Changing a nanobody against an EndoU domain-containing protein

The target, an EndoU domain-containing protein from Betaproteobacteria: MSRPIVTGCHAAFSLGERVRIVAGTEPVAHPDGCFEALIEMSDGHGQWIPKLGYNTFFPPTWSDARIRYEAAEAFKQGRPRTRFKALSPGGVVIQFEWDESQSRTCFYPLQGNR

The starting nanobody, numbered sequentially along its chain: DVQLVESGGGLVQAGGSLGLSCAASGTLAKYNVMGWYRQAPGKQREMVATSANVDSLTYADSAKGRFTISRDNAKNTVYLQMNSLKPEDTAVYYCNYKYLDDDGNAQDYWGQGTQVTVSS

Co-folded model of the target and the binder:
Amino acid sequence: MSRPIVTGCHAAFSLGERVRIVAGTEPVAHPDGCFEALIEMSDGHGQWIPKLGYNTFFPPTWSDARIRYEAAEAFKQGRPRTRFKALSPGGVVIQFEWDESQSRTCFYPLQGNR
Amino acid sequence: DVQLVESGGGLVQAGGSLGLSCAASGTLAKYNVMGWYRQAPGKQREMVATSANVDSLTYADSAKGRFTISRDNAKNTVYLQMNSLKPEDTAVYYCNYKYLDDDGNAQDYWGQGTQVTVSS
């Protein structure tokens, strides 16, 4: 039983291999630099499965290193627990969640009042 | 509520400099991020530079090396020094104040904007 690769589906530089924007749809840019798009995720077997709802991406100009820096700084300012939000220095709200299956904290950007 | 008062915009020749300032007042948050965003006609608003009220700064690639953000936490004021201005920097510049409230909701406050015009 294979699962789609979800890590990196919120980083624009990961588009193309395992994640793609649904054809015929337009991304929605936001003032903080993030954007939302309807995406499909590869199942690894030649099919592309639409994600329900919009997927939020970190600003497309942010490198992997920049994303990790922003998340680390936001984490320091938050009140860590299994699930919490924090504000990065770049003005992006980041959701943190403990992923029990991988024994690590995952994170992704949020758009305003979600 | 947070109120933002911006100043410092204007008309300048290419290669010139301008300084912007923005003072926040009202019910201010302990941790917040202030910054400058800009919007040129027909374009989307974009981040220029941000400053958390702890030692953290962020710049857009277009601003690096030319613009400097600074902050006076005692006055709740953020500044943007813009040097080596180009016609492409022409835009309305907006001050922004962001924080998360006790319920975890993002709160966003925007200034009225100040016009910066860079002539060739």
């Amino acid at each position: 039983m294979s699962r789609p690769i979800v890590t990196g589906c919120h980083a624009a530089f990961s588009l193309g291999e395992r994640v793609r924007i649904v054809a015929g749809t337009e991304p929605v840019a936001h003032p903080d630099g993030c954007f939302e798009a309807l995406i499909e995720m590869s199942d690894g077997h030649g099919q592309w499965i639409p994600k329900l709802g919009y997927n939020t991406f970190f600003p497309p100009t942010w490198s992997d290193a920049r994303i990790r820096y922003e998340a680390a700084e936001a984490f320091k300012q938050g009140r860590p627990r299994t699930r919490f939000k924090a504000l990065s220095p770049g003005g992006v709200v980041i959701q943190f969640e403990w992923d029990e299956s991988q024994s690590r904290t995952c994170f992704y950007p949020l758009q305003g009042n979600r | 509520d947070v109120q933002l008062v911006e100043s410092g915009g204007g008309l300048v020749q290419a290669g010139g400099s301008l300084g912007l300032s923005c003072a926040a007042s009202g019910t201010l948050a302990k941790y917040n991020v202030m910054g400058w965003y800009r919007q040129a006609p027909g374009k989307q608003r974009e981040m220029v530079a941000t400053s958390a009220n702890v030692d953290s700064l962020t710049y857009a690639d277009s601003a690096k090396g030319r613009f400097t953000i600074s902050r006076d936490n005692a006055k709740n004021t953020v500044y943007l020094q813009m040097n080596s201005l180009k016609p492409e920097d022409t835009a309305v510049y907006y001050c922004n104040y962001k924080y998360l409230d006790d319920d975890g909701n993002a709160q966003d406050y925007w200034g009225q904007g100040t016009q910066v015009t860079v002539s060739s």

All structures and outcomes here are computed predictions, with no experimental measurement to confirm them.

The first variant is Y59V/K98L/Y99A/L100F. In the binder's CDR3, K98 lies against target L87 and G91, and L100 against target K85, A86 and V93. Binder Y59 and Y99 only graze target R66 and L87, respectively. Computed binding goes down sharply, and the variant cannot be placed reliably. Disturbed CDR3 packing is a plausible cause, though no single change can be blamed. The starting design remains the current lead.

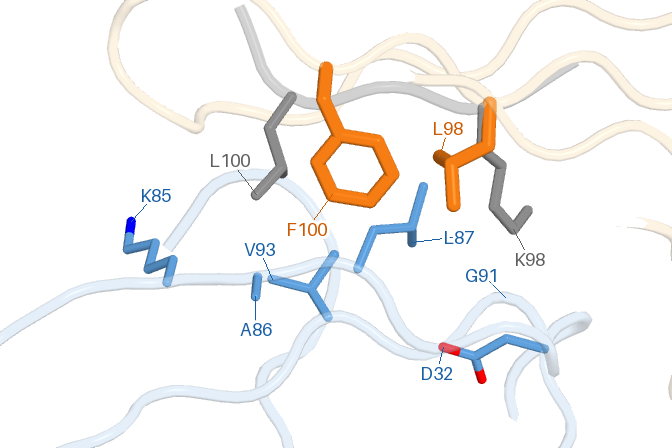
L100F and K98L laid onto the earlier pose near target K85, A86, L87 and V93, with old side chains gray, new ones orange and target residues blue. Here and below, any dashes link polar atoms that lie close in one sampled model; the text follows the consensus of the predictions, so the two can differ.

Next comes Y31W/T50Q/S56E/T58D. In CDR1, Y31 rests against target Q77 and L87 and hydrogen-bonds to the L87 backbone. In CDR2, T50 hydrogen-bonds to the backbone of target P89, S56 touches that proline, and T58 meets target R66 and G90. The variant ranks lower and is dropped. Its pose is uncertain, but larger or charged side chains may fit poorly so close to the target's backbone.

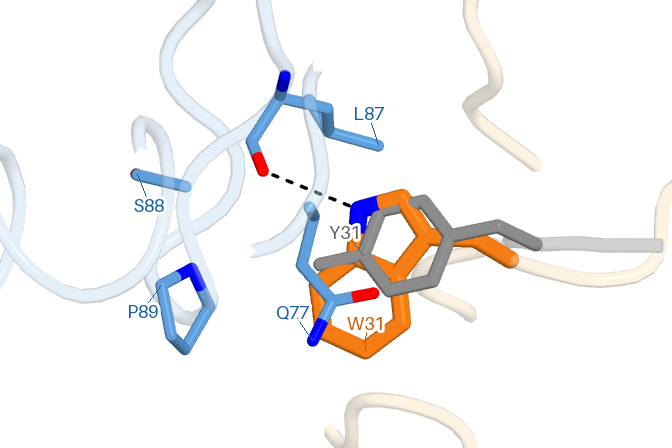
Y31W beside target Q77, L87, S88 and P89.

Y59I/Y99D/G104S/N105K replaces binder residues that merely brush target R66, L87, K85 and N113, respectively. Computed binding is about the same, and the current lead stays. Among the new residues, only D99 keeps even a faint contact, with target K85. The binder shifts: its Y31 loses its contacts, while its M47 gains a hydrogen bond to the backbone of target P31 and its T58 to the backbone of target P89 and G91. These gains and losses may cancel.

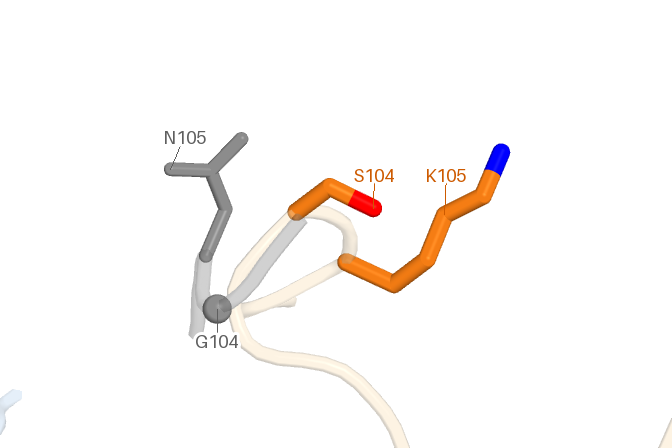
G104S and N105K, with the old binder laid onto the new pose and no target residue close enough to draw.

V33F changes a CDR1 valine that sits against target L87 and P89. The variant is predicted to bind much more weakly and is discarded. No dependable pose emerges. Phenylalanine is nonpolar like valine but considerably larger, so the likely problem is lack of room.

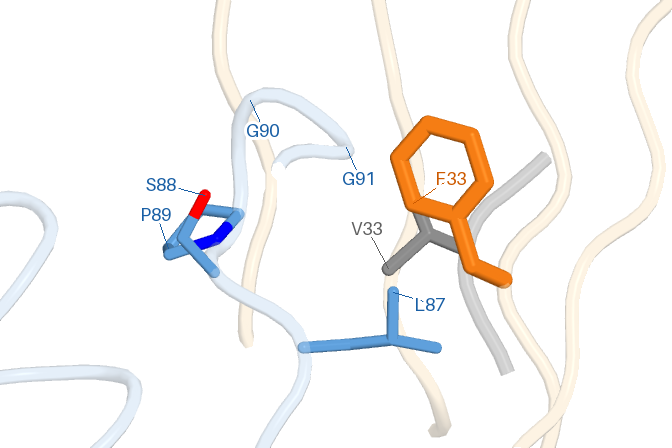
V33F beside the target segment from L87 to G91.

In Y31E/V54I/K98V/Y99F, binder Y31 and K98 both lean on target L87, while V54 and Y99 lightly touch target Q77 and L87, respectively. This variant ranks far lower and is set aside. Its placement is unresolved. Trading a ring for a carboxylate and shortening the lysine could strip the cover from the target's leucine, although the changes cannot be judged separately.

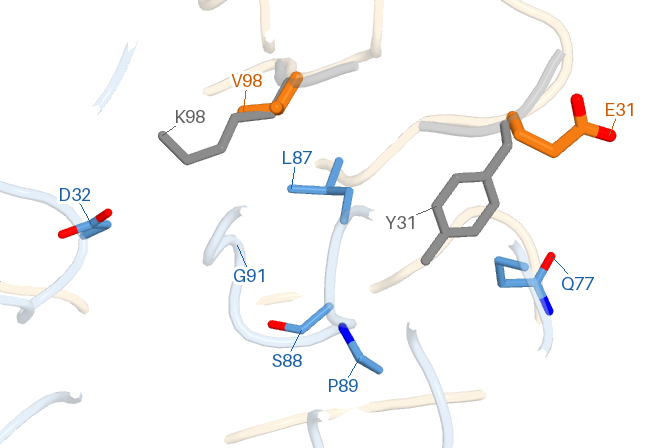
Y31E and K98V laid onto the earlier pose near target Q77, L87, P89 and G91.

Y31V/T58W alters the binder tyrosine at target Q77 and L87 and the threonine at target R66 and G90. Computed binding goes down, so neither change is kept. There is no trustworthy pose to inspect. Valine cannot make the tyrosine's hydrogen bond, and tryptophan may be too bulky; either could matter.

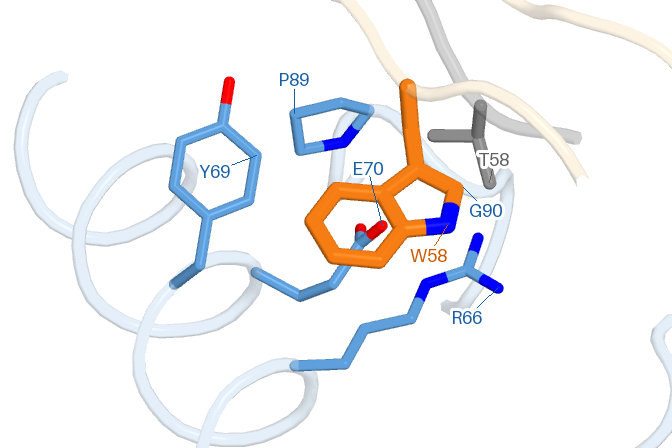
T58W near target R66, Y69, E70, P89 and G90.

Y31F removes just the hydroxyl from the binder tyrosine that contacts target Q77 and bonds to the L87 backbone. The variant ranks lower, leaving the starting design in front. Its pose is also uncertain. Because the ring is preserved, the result suggests that the hydroxyl's hydrogen bond helps hold this arrangement. That fits the earlier tryptophan, glutamate and valine variants, all of which lack this group.

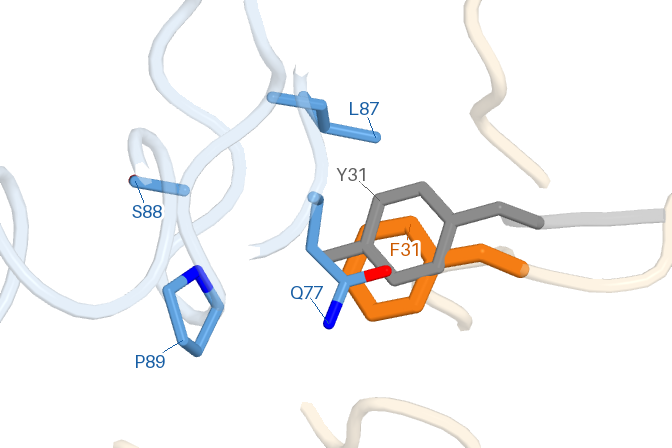
Y31F beside target Q77, L87, S88 and P89.

G104D adds a side chain to a CDR3 glycine that only skims target K85. The variant is predicted to bind more tightly and becomes the current lead. The aspartate forms salt bridges with target R79 and R81, and binder V54 settles against target Q77. A negative charge probably suits this positive patch, which the neutral serine in the earlier, shifted variant did not engage.

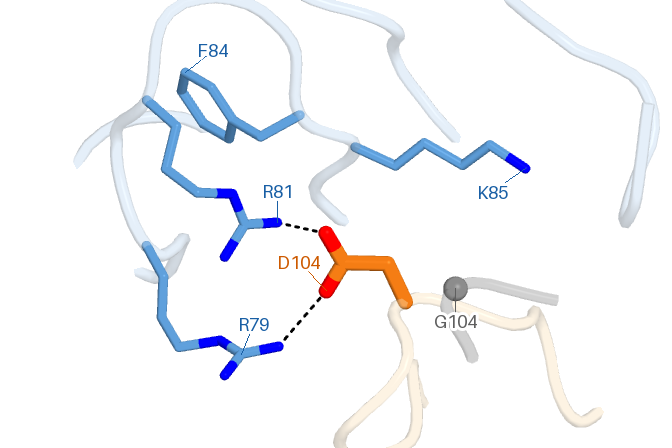
G104D with target R79, R81, F84 and K85.

On this background, V33T/T50S changes the binder valine at target L87 and P89, and the threonine that bonds to the P89 backbone and touches target G90. Computed binding falls steeply, and the pair is rejected. S50 keeps the old contacts, but T33 loses target P89, and binder Y31 lets go of target L87. New hydrogen bonds, from binder T58 to target R66 and binder K98 to the target G91 backbone, evidently do not compensate. A polar hydroxyl at position 33 is the likelier culprit, though it is not isolated here.

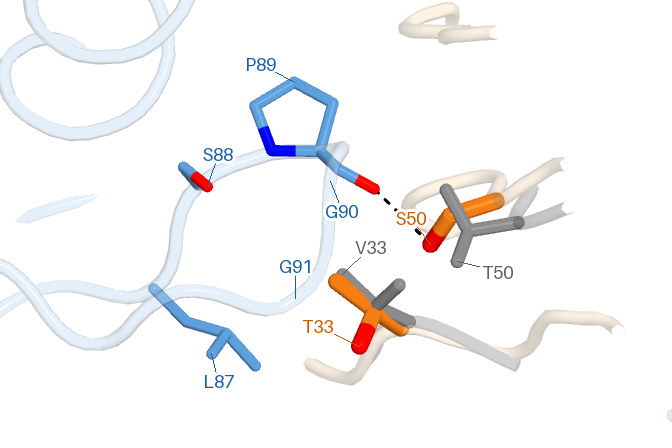
V33T and T50S along target L87 to G91.

V33S changes only the binder valine against target L87 and P89. It ranks far below the current lead and is not retained. The complex has no reliable arrangement. Taken with phenylalanine and threonine, serine suggests that this site needs both valine's size and its nonpolar surface.

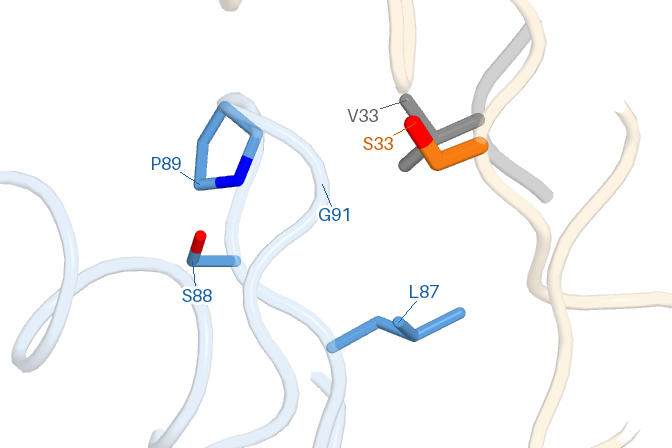
V33S beside target L87, S88, P89 and G91.

T58F/Q107H changes a CDR2 threonine now touching target R66, P89 and G90, and a CDR3 glutamine with no lasting contact. Computed binding goes up, making this the current lead. F58 keeps those neighbors and reaches Y69 and E70 on the target's helix, while H107 stays unengaged. Binder D104 gains a hydrogen bond to the target K85 backbone; binder T50 loses its bond to target P89, and V54 its packing with target Q77. The ring probably helps by filling space between helix and loop, although it is not tested alone. The earlier tryptophan variant also lacked Y31, so it says little about rings here.

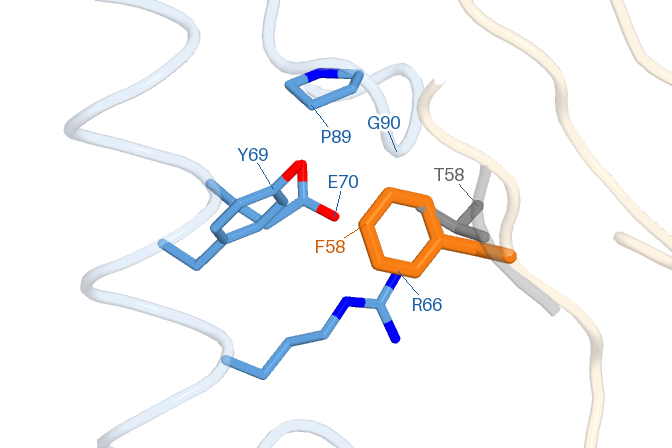
T58F among target R66, Y69, E70, P89 and G90.

The next variant is N53S/V54T/S56P/A106L. Binder N53 has no regular partner, V54 grazes target Q77, S56 touches target P89 and hydrogen-bonds to target Y69, and A106 just reaches target V93 and N113. It ranks higher, and all four changes pass into the current lead. L106 lies against target V93 and G112, and its backbone hydrogen-bonds to target N113, while binder L100 leaves V93. P56 keeps the P89 contact without the Y69 bond; S53 and T54 add no contacts. Leucine's greater nonpolar reach may help, as may proline's stiffening of CDR2, but the credit cannot be divided.

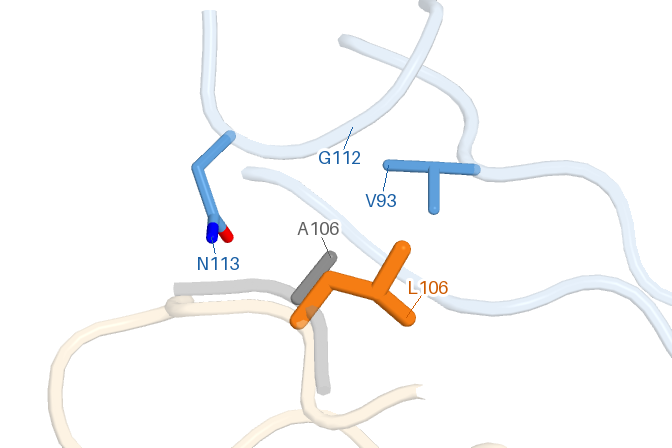
A106L with target V93, G112 and N113.

Y59R replaces a CDR2 tyrosine that now makes no consistent target contact. Predicted binding is weaker, and the tyrosine stays. The arginine finds no partner either, yet binder K98 loses target G91 and binder L106 loses target G112. The effect appears indirect, and contacts at position 59 do not explain it.

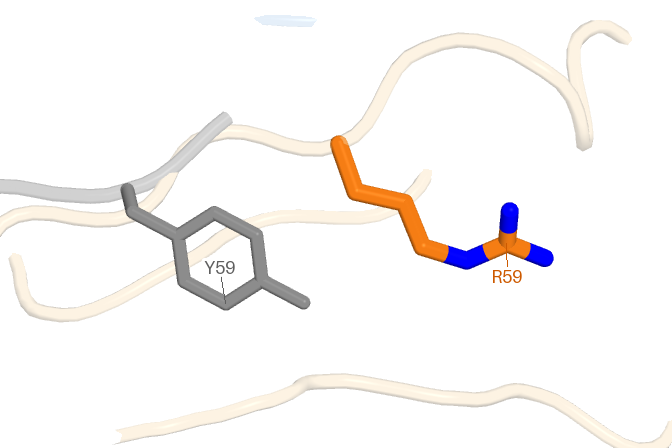
Y59R, with the old binder laid onto the new pose and no target residue within drawing range.

K30S shortens a CDR1 lysine that does not engage the target. Computed binding holds roughly level, and the change is not adopted. Serine is equally uninvolved, suggesting that this positive charge contributes little.

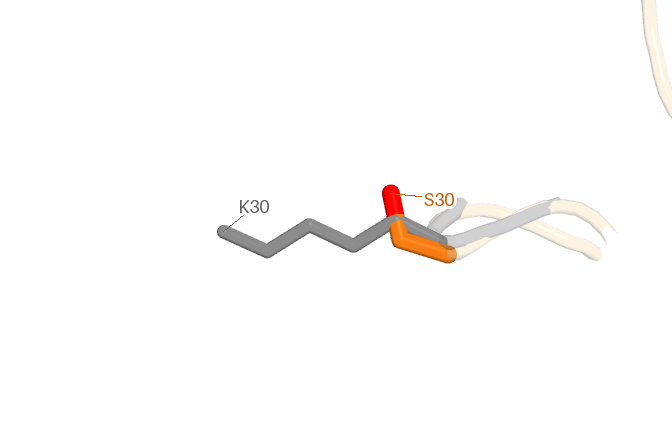
K30S, with no target residue near enough to show.

K30S/L57T pairs that change with one at a CDR2 leucine, also without a stable target contact. The variant ranks about the same, so the current lead stands. Neither new residue engages the target, which probably explains the tolerance.

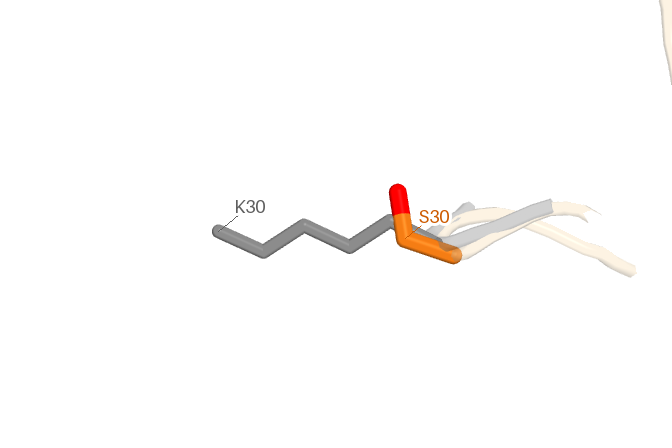
K30S in the paired variant, with no target residue close enough to draw.

In F58I/Y59T/K98Y/D104L, binder F58 spans the target's helix and P89 loop, Y59 has no partner, and K98 touches target L87 and G91. Binder D104 forms a salt bridge with target R81 and both touches K85 and bonds to its backbone. Computed binding drops heavily, and the variant is abandoned. No credible pose is found. Losing the ring and the charge together is a plausible cause, and the tyrosine at 98 may add crowding.

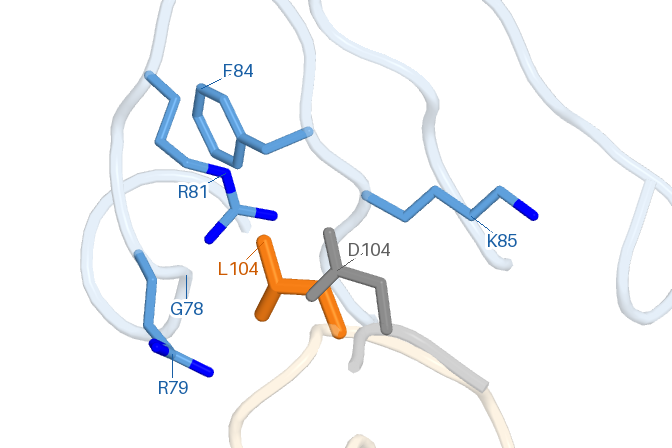
D104L laid onto the earlier pose near target R79, R81, F84 and K85.

D55G/L57T changes CDR2 residues that have no persistent hold on the target. Predicted binding is essentially unchanged, and the current lead is kept. The replacements also make no lasting contact, so these side chains seem to matter little to the interface.

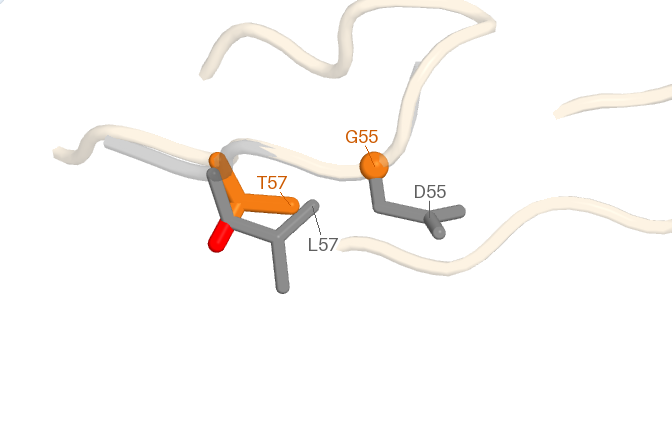
D55G and L57T, with no target residue near enough to show.

The best design overall carries N53S/V54T/S56P/T58F/G104D/A106L/Q107H. It ranks far higher than the start, and its predicted interface is moderately confident.

Its sequence is: DVQLVESGGGLVQAGGSLGLSCAASGTLAKYNVMGWYRQAPGKQREMVATSASTDPLFYADSAKGRFTISRDNAKNTVYLQMNSLKPEDTAVYYCNYKYLDDDDNLHDYWGQGTQVTVSS

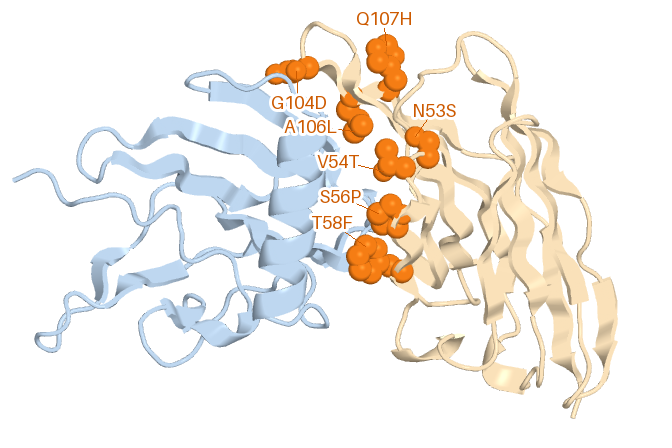
The final complex, with the target pale blue, the binder pale orange and side chains that differ from the start as orange spheres.

The predictions favor a binder that fits closely around target L87 to G91. Binder position 31 prefers tyrosine, apparently for its hydrogen bond to the L87 backbone, and position 33 prefers the compact, nonpolar valine. Binder A52 and P56 meet target P89, K98 lies against target L87 and G91, and L100 covers target K85 to L87. Framework Y37, R45 and M47 hold target P31, though these are never varied.

Around that center, the predictions favor an acidic side chain at binder position 104, facing target R81 and K85, with binder D102 pairing with target R79 in the final model. They also favor designs with phenylalanine at 58, between the target's helix and P89, and leucine at 106, against target V93 and G112, though each arrived with other changes.

The predictions argue against bulky or polar residues at binder position 33, removing the hydroxyl at 31, and arginine at 59. Every variant replacing K98 ranks far lower, but always with other changes present. Binder positions 30, 55 and 57 tolerate the substitutions tried, with no computed gain.